The target was an FHA domain-containing protein from Streptomyces.

Target sequence: MSWSATIGPDRDYFMAMMQRSGPEAAGLNLPAYSPEQRRALTGNQITIGRRRHSTGDTPDIDLSVPPEDPGVSHQHAVLVQQPDGGWAVVDQNSTNGTTVNGSEEPIQPFVPIPLQDGDRVHVGAWTTITIRRG

Starting nanobody, numbered sequentially along its chain: QVQLQESGGGLEQPGGSLRLSCATSGVLSSRFRVGWYRQAPGKQRELVATFARGRGANYADFVEGRFTISRDNAKNTVYLQMNGLRPEDTAVYYCHALRINLPSLTLDEYWGQGTQVTVSS

Structure prediction before any mutation:
């Protein structure tokens, strides 16, 4: 049983964020070019965030790599392996929250949220991480 | 310390109802995903329901709309309302909690002792 993630800009999520966020988001733009990133989900945890310059801490999924998503916190979220071998996402009390499958309500910080094949995890201004099994 | 204690099980007729409760003690805070599992004799333990804000309630297919998970944060209690009970619902029902361990970013798993539900005509 293998799991993977596809990471990239998400126009639908970006548009939803623009409708919700008001004036402070007005300067954000969806990147014009967005190469697909793929990552096997291996080990016990995969961190999601932006590299922190002051400490050099680099998340496993580093959304400071161009095109940078400035709405992602340095320690935004983590994918953790569950006892049953599936995966969960945990929001690490990010500034802008984490949502799943287009929900307007962010997931509760620090609570392991189970993920299924095809689930979409939304972070930052426009980034979606899509979970695949198999 | 984290303790989970189930109650509310018992004997019921087909079509009947039971409300299971899980008293959560210690520091069972917003860091926990809580849910219900069940285990019938000779079978593997299986998920019944989980709840998490932002994700909502998730139910196993066999629930077919008959059960509802809820929680009362003021009482630190999680409930499973079981309606339309069937003989195949006969099992030990376990309260389950899953918490992220910081800073290791690993999951700690907690189980209650279980409460017996028996459905017979």
């Amino acid at each position: 049983m293998s799991w993977s993630a596809t990471i990239g800009p998400d126009r639908d999520y970006f548009m939803a964020m623009m409708q919700r966020s008001g004036p402070e988001a007005a300067g954000l733009n969806l990147p014009a070019y967005s190469p697909e990133q793929r990552r096997a989900l291996t080990g016990n945890q995969i961190t999601i965030g932006r590299r922190r310059h002051s400490t050099g801490d680099t998340p496993d999924i580093d959304l400071s790599v161009p095109p940078e998503d400035p709405g992602v916190s340095h320690q935004h979220a983590v994918l953790v392996q569950q006892p049953d071998g599936g995966w969960a996402v945990v929001d690490q009390n990010s500034t802008n929250g984490t949502t799943v499958n287009g929900s307007e309500e962010p997931i509760q910080p620090f609570v392991p949220i189970p993920l299924q094949d095809g689930d979409r995890v939304h972070v930052g201004a426009w980034t979606t991480i899509t979970i695949r099994r198999g | 310390q984290v303790q989970l204690q189930e109650s509310g099980g018992g004997l019921e007729q087909p079509g009947g109802s039971l409300r299971l409760s899980c008293a959560t003690s210690g520091v069972l805070s917003s860091r926990f995903r809580v849910g219900w599992y069940r285990q019938a004799p000779g079978k593997q333990r299986e998920l019944v329901a989980t709840f998490a804000r932002g994700r909502g309630a998730n139910y196993a297919d066999f629930v077919e709309g008959r059960f509802t998970i809820s929680r009362d944060n003021a009482k630190n209690t999680v409930y499973l309302q079981m309606n339309g009970l069937r003989p195949e619902d006969t099992a030990v029902y376990y309260c389950h909690a899953l918490r992220i361990n910081l800073p290791s970013l690993t999951l700690d798993e907690y189980w209650g002792q279980g409460t017996q539900v028996t459905v017979s005509s």

All structures and binding effects described here were computed rather than measured, and they may be mistaken.

The first step was p.Arg53Glu, in CDR2 of the binder. Arg53 had rested against target Glu105 and Gln108 and shared a backbone hydrogen bond with the latter. For this variant, the predicted strength of binding shrank sharply. No reliable placement on the target emerged, plausibly because a negative charge now faced the acidic target Glu105. The starting design remained the baseline, the best design so far on which each step was built.

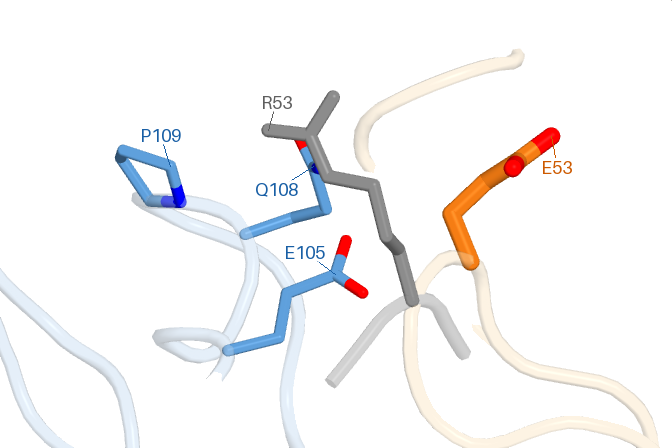
The p.Arg53Glu site, with the old side chain in gray, the new one in orange, and target Glu105, Gln108 and Pro109 in blue. In every panel, a dashed line is a polar contact in that particular model; the description keeps to bonds found in a majority of the models.

Step two introduced p.Arg31Gly in CDR1, where the arginine had lain against target Phe110. With this substitution included, the binder was expected to underperform the baseline. Gly31 only grazed target Gln108, Phe110, Val111 and Pro112. An arginine can cover an aromatic ring with its long chain and flat, charged tip, and losing that cover probably explained the decline. Arg31 was kept.

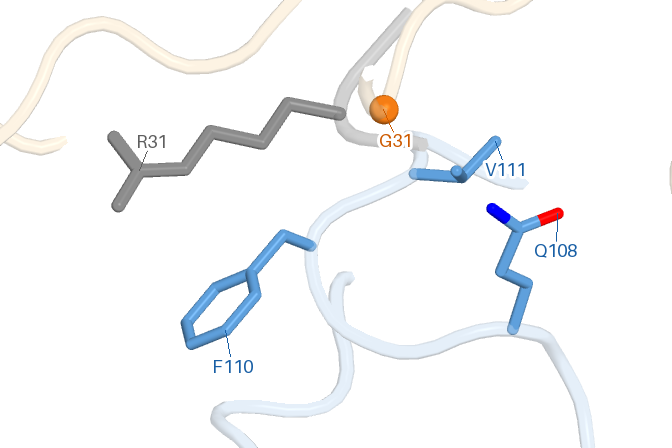
The p.Arg31Gly site beside target Gln108, Phe110 and Val111.

Step three combined p.Ala52Leu in CDR2 with p.Ile100Thr in CDR3. The alanine had brushed target Val111 and Ile113, while the isoleucine had nestled against target Val90 and Phe110. After these substitutions, the binder was predicted to bind far more loosely, and its position became uncertain. Leucine may have crowded a small space, or threonine may have weakened a hydrophobic contact, but the two effects could not be separated. Both substitutions were dropped.

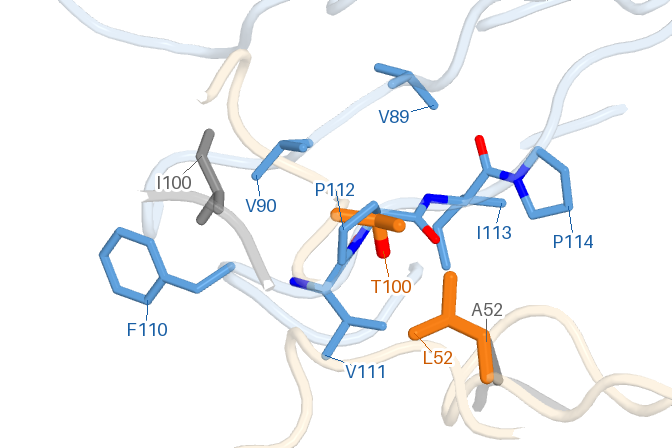
The p.Ala52Leu and p.Ile100Thr variant laid onto the baseline pose, near target Val90, Phe110, Val111 and Ile113.

Step four paired p.Arg53Leu with p.Leu105Glu. Binder Arg53 had adjoined target Glu105 and Gln108, and binder Leu105, in CDR3, had touched target Gln45 and Val78 while its backbone hydrogen-bonded to that glutamine. Relative to the baseline, the pair made the nanobody a much poorer predicted binder. No convincing complex was found, and neither substitution was kept. Removing a positive charge beside an acid and placing a carboxylate beside a valine were both plausible costs.

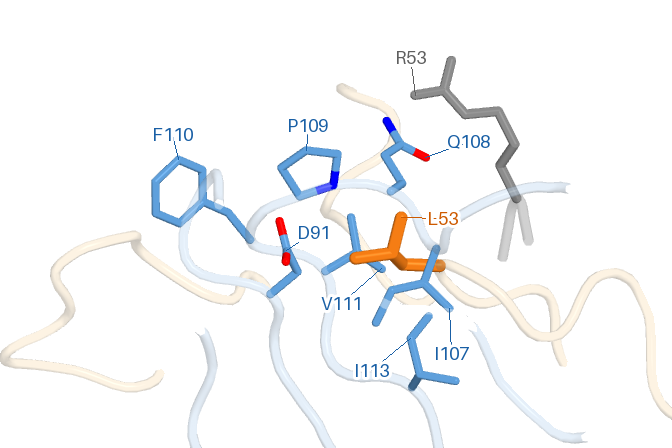
The p.Arg53Leu site laid onto the baseline pose, near target Ile107, Gln108, Phe110 and Val111.

Step five tested p.Ser104Ile in CDR3, where the serine's backbone had formed a hydrogen bond to target Gln45. For this variant, the computed strength of binding fell steeply. The same hydrogen bond survived with isoleucine, so the contacts did not explain the result. One possibility was that a bulky, branched residue suited the shape or exposure of the loop poorly. Ser104 stayed.

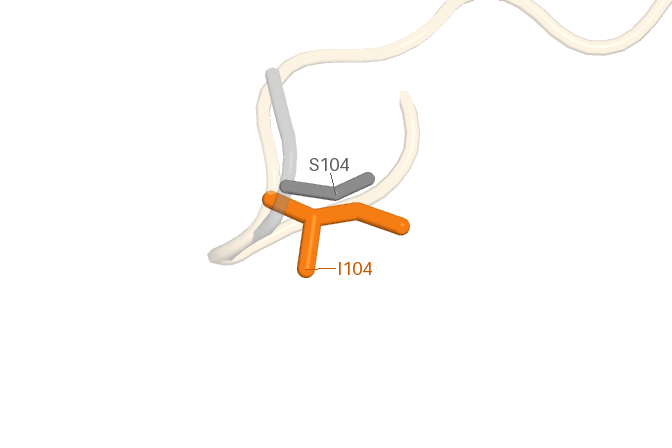
The p.Ser104Ile site, with no target residue close enough to be drawn.

Step six made p.Ser30Ala in CDR1, at a serine that had only skimmed target Gln108, Pro109 and Val111. With alanine in place, the binder was predicted to track the baseline closely. The backbone of Ala30 formed a hydrogen bond to target Gln108, while binder Arg53 lost its packing against target Glu105. These changes may have offset each other, and the serine hydroxyl seemed to matter little. The baseline was left unchanged.

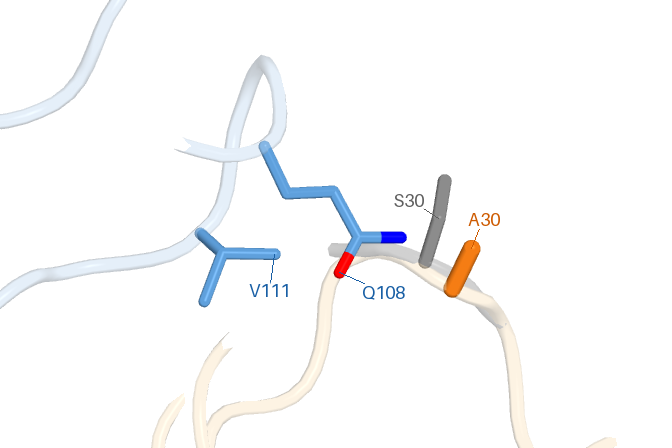
The p.Ser30Ala site beside target Gln108 and Val111.

Step seven joined p.Arg53Ser to p.Leu98Phe. The arginine had met target Glu105 and Gln108, and the leucine, in CDR3, had sat against target Pro83 and Pro112. After both substitutions, the binder was expected to hold the target much more loosely, and no dependable arrangement appeared. Serine lacked the reach and charge of arginine, and phenylalanine may have been too large for the space by the prolines. Either could have been responsible, and both were discarded.

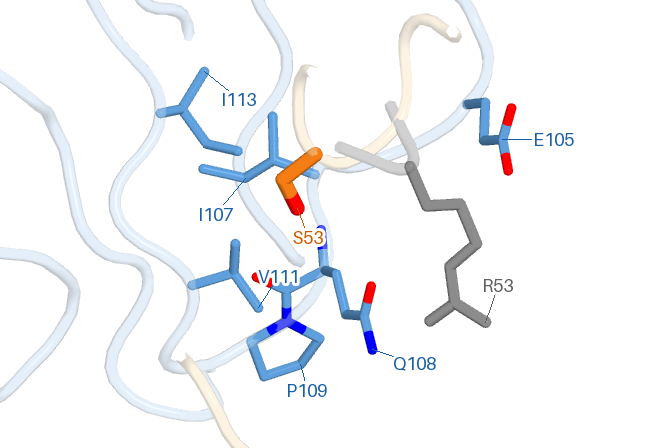
The p.Arg53Ser site laid onto the baseline pose, near target Glu105, Ile107 and Gln108.

Step eight was p.Leu105Tyr, replacing the binder leucine that had leaned on target Gln45 and Val78. Compared with the baseline, it gave a far poorer binder in the prediction. The variant could not be placed with confidence, and the leucine was retained. Together with the glutamate variant of step four, this suggested that the site preferred a moderate aliphatic side chain to a larger or more polar one.

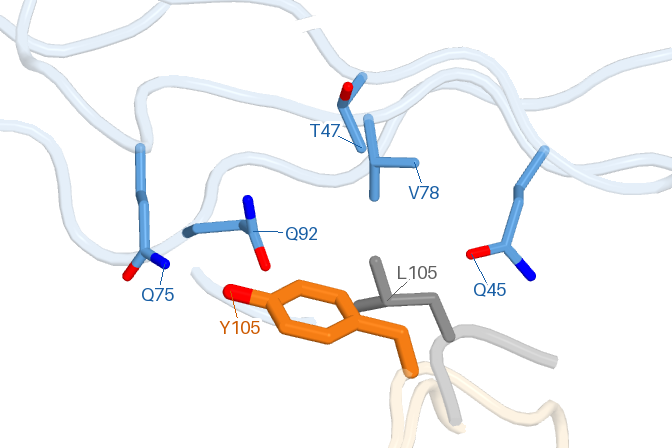
The p.Leu105Tyr variant laid onto the baseline pose, near target Gln45, Thr47, Val78 and Gln92.

Step nine brought together p.Phe32Leu in CDR1 and p.Asn58Ile in CDR2. The phenylalanine had made only glancing contact with target Val111, as had the asparagine with target Pro114. For this variant, the predicted strength of binding grew. Leu32 still scarcely reached target Val111, but Ile58 settled against target Pro114 and Gln116, and binder Arg55 gained a hydrogen bond to that glutamine. Added nonpolar contact with the proline ring was a reasonable explanation, although neither substitution was tested alone. Both entered the new baseline.

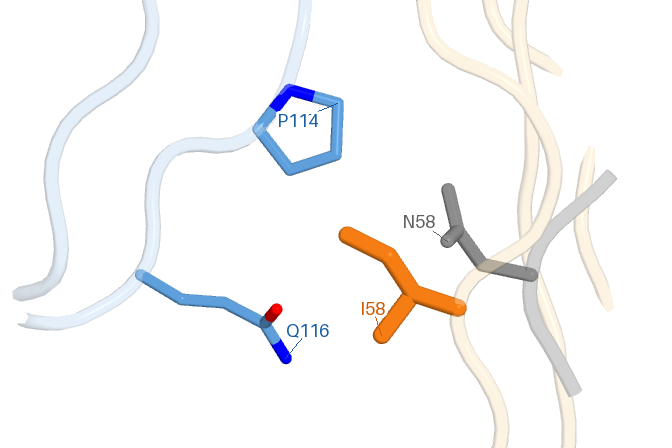
The p.Asn58Ile site beside target Pro114 and Gln116.

Step ten combined p.Arg55Ile in CDR2 with p.Leu107Gly in CDR3. Arg55 had lain along target Ile113, hydrogen-bonded to target Gln116 and the Pro114 backbone, and formed a salt bridge with target Asp119. Leu107 had covered target Val80, Gln82 and Pro112. With both substitutions included, the binder was expected to fall far short of the baseline. No trustworthy complex emerged, perhaps because a polar network and a hydrophobic contact were removed at once. Neither substitution went forward.

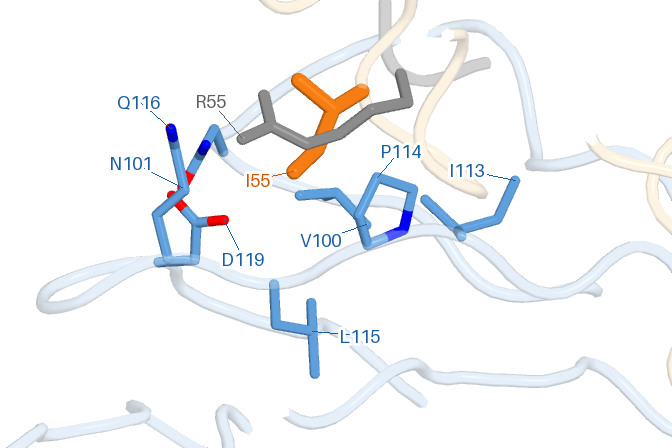
The p.Arg55Ile site laid onto the baseline pose, near target Ile113, Pro114, Gln116 and Asp119.

Step eleven tested p.Leu98Ala, at a leucine that had touched target Pro83 in the baseline. After this substitution, the modelled binding was much looser. Ala98 made only faint contact with target Pro112. Elsewhere, binder Leu47 and Thr50 reached target Pro114, binder Arg55 met target Val100 but lost its hydrogen bond to target Gln116, and binder Arg53 no longer rested on target Glu105. The new contacts apparently could not repay these losses and the gap left by the shorter side chain, so Leu98 stayed.

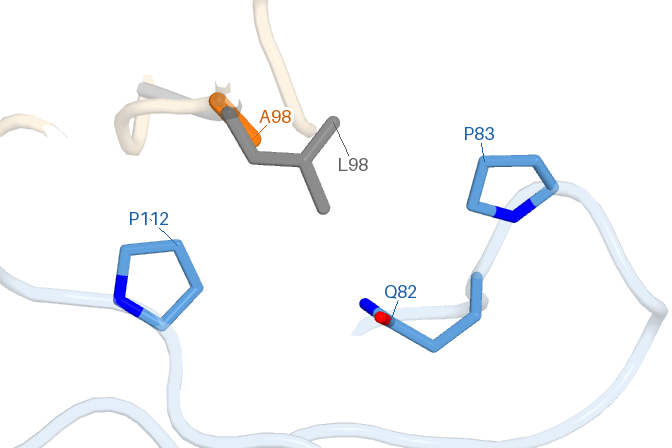
The p.Leu98Ala site beside target Gln82, Pro83 and Pro112.

Step twelve made p.Arg31Val, again replacing the binder arginine that had covered target Phe110. Relative to the baseline, this made the nanobody a much weaker predicted binder, with no well-defined position on the target. Like glycine, valine lacked the length and charge of arginine, and its branching near the backbone may also have disturbed CDR1. Arg31 was retained.

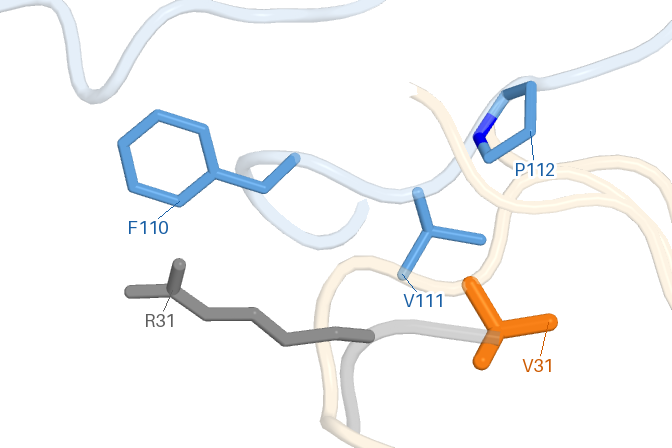
The p.Arg31Val variant laid onto the baseline pose, near target Phe110, Val111 and Pro112.

Step thirteen paired p.Gly54Lys in CDR2 with p.Ile100Glu. The glycine had lightly brushed target Val100, Ser103, Glu105, Pro106 and Ile107, and the isoleucine had fitted against target Val90 and Phe110. For this variant, the computed strength of binding dropped greatly. The binder adopted a different pose, in which Lys54 formed a salt bridge with target Glu105 and binder Glu100 had no lasting partner. The carboxylate may have been unwelcome on the hydrophobic patch, or the lysine may have forced the shift. Both substitutions were set aside.

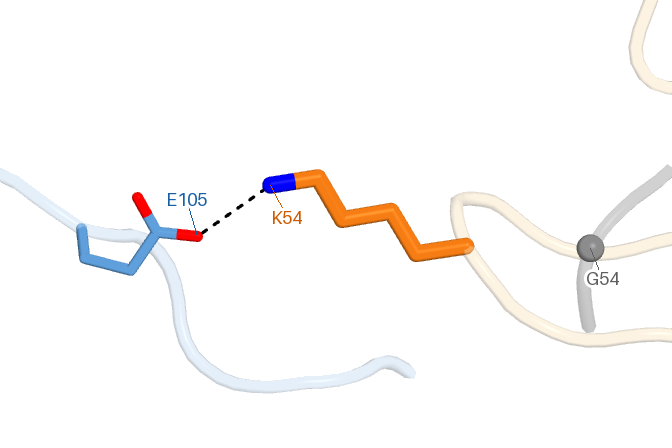
The p.Gly54Lys site beside target Glu105, with the old binder laid onto the new pose.

Step fourteen was p.Ile58Val, at the isoleucine that had rested on target Pro114 and Gln116. As long as valine was present, the binder was predicted to trail the baseline. Val58 kept no stable contact, and binder Arg53 lost its packing against target Glu105 and Gln108, although binder Ala52 reached target Pro114. The extra carbon of isoleucine seemed to supply necessary reach, which supported a role for Ile58 in step nine. Isoleucine was kept.

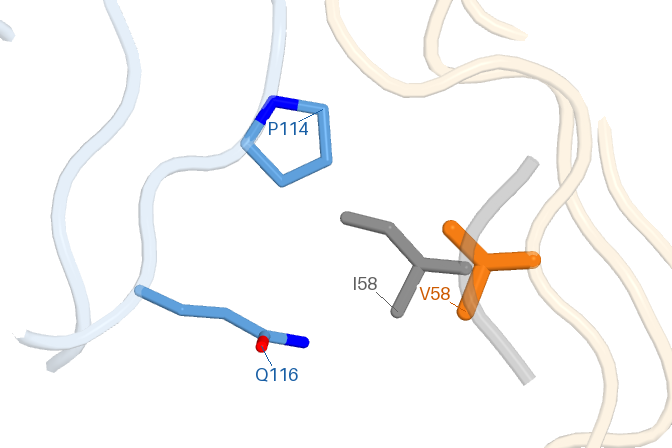
The p.Ile58Val site beside target Pro114 and Gln116.

Step fifteen introduced p.Arg33Leu in CDR1. The arginine had lain across target Pro112 and Pro114, with hydrogen bonds to target Gln82 and the Pro112 backbone. After the substitution, the binder was predicted to bind more tightly. Leu33 gave up both hydrogen bonds but kept both proline contacts, while binder Ala52 gained contact with target Ile113 and binder Leu98 with target Gln82. Leucine probably covered the rings without the cost of stripping water from a charged group. This variant became the baseline.

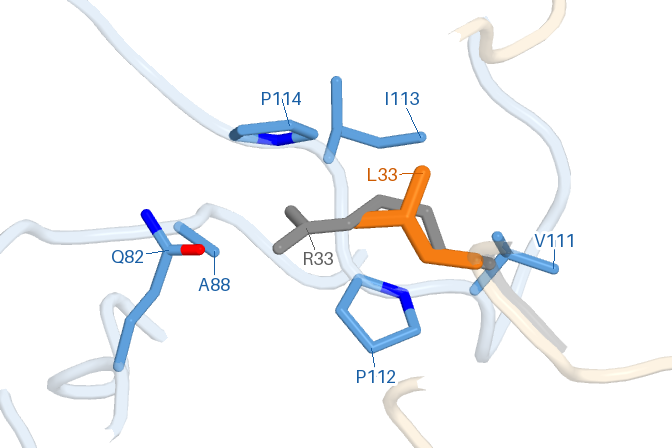
The p.Arg33Leu site beside target Gln82, Pro112, Ile113 and Pro114.

Step sixteen tested p.Pro103Ser in CDR3, at a proline that had made no sustained contact with the target. Relative to the baseline, it made the nanobody a better predicted binder. The serine had no steady partner either, and binder Leu105 lost its backbone hydrogen bond to target Gln45, so the contacts did not account for the gain. Releasing the backbone restraint of proline may have let the loop settle more comfortably. The substitution joined the baseline.

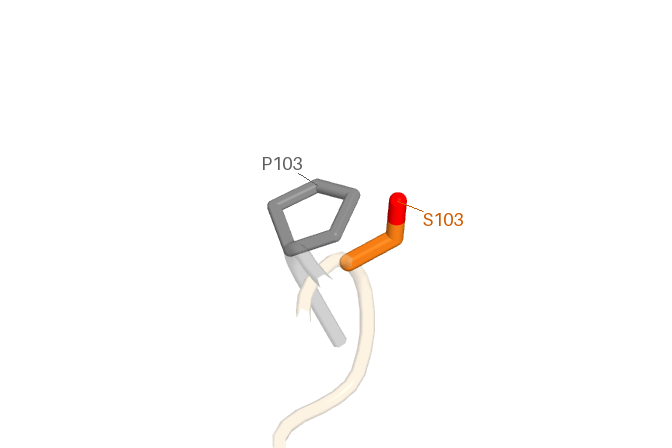
The p.Pro103Ser site, with no target residue close enough to be drawn.

Step seventeen examined p.Gly54Lys alone, where the glycine had just grazed target Val100, Ser103, Glu105 and Ile107. For this variant, the predicted strength of binding shrank drastically, and no reliable pose was found. Lysine was thus unfavorable even without the glutamate of step thirteen. The position may have offered too little room, or required a backbone shape that glycine adopts most easily. Gly54 remained.

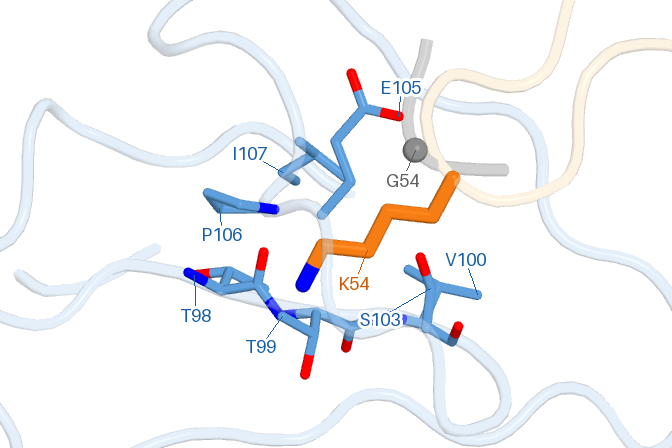
The p.Gly54Lys variant laid onto the baseline pose, near target Val100, Ser103, Glu105 and Ile107.

Step eighteen made p.Arg55Tyr, at the arginine that had touched target Ile113, hydrogen-bonded to target Gln116 and paired its charge with target Asp119. With tyrosine included, the binder was expected to roughly match the baseline. Tyr55 lay against target Val100, Ile113 and Asp119 and hydrogen-bonded to target Gln116 and Asp119, while binder Ile100 gained contact with target Val80. A long side chain able to pack and donate a hydrogen bond apparently made up for the salt bridge. The baseline kept Arg55.

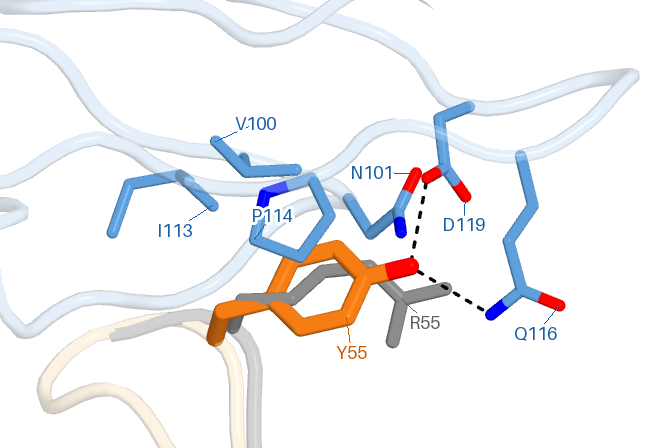
The p.Arg55Tyr site beside target Val100, Ile113, Gln116 and Asp119.

The best design overall came from step sixteen and carried p.Phe32Leu, p.Arg33Leu, p.Asn58Ile and p.Pro103Ser. It was predicted to bind far better than the starting nanobody, with a confidently modelled interface.

Final sequence: QVQLQESGGGLEQPGGSLRLSCATSGVLSSRLLVGWYRQAPGKQRELVATFARGRGAIYADFVEGRFTISRDNAKNTVYLQMNGLRPEDTAVYYCHALRINLSSLTLDEYWGQGTQVTVSS

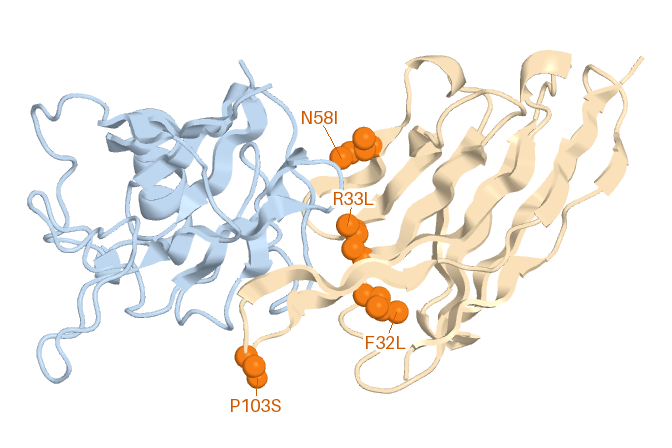
The whole final complex, with the target in pale blue, the binder in pale orange, and the side chains that differ from the start as orange spheres.

The predictions favored a binder that covered this target's nonpolar surface with well-sized aliphatic side chains. Binder Leu33 lay on target Pro112 and Pro114, Ile58 on target Pro114 and Gln116, and Leu98 on target Pro83. Further along CDR3, Ile100 met target Val90 and Phe110, Leu105 met target Gln45 and Val78, and Leu107 met target Val80, Gln82 and Pro112, although Ile100 and Leu107 were changed only in paired substitutions.

Around these contacts, the predictions favored long side chains with polar tips: binder Arg31 over target Phe110, Arg53 beside target Glu105 and Gln108, and arginine or tyrosine at binder position 55 to reach target Gln116 and Asp119. They also favored small residues within the binder's loops, with glycine at 54 and serine at 103 and 104. They argued against shortening binder residues 31, 58 or 98, reversing the charge at 53, and adding bulk at 54, 104 or 105.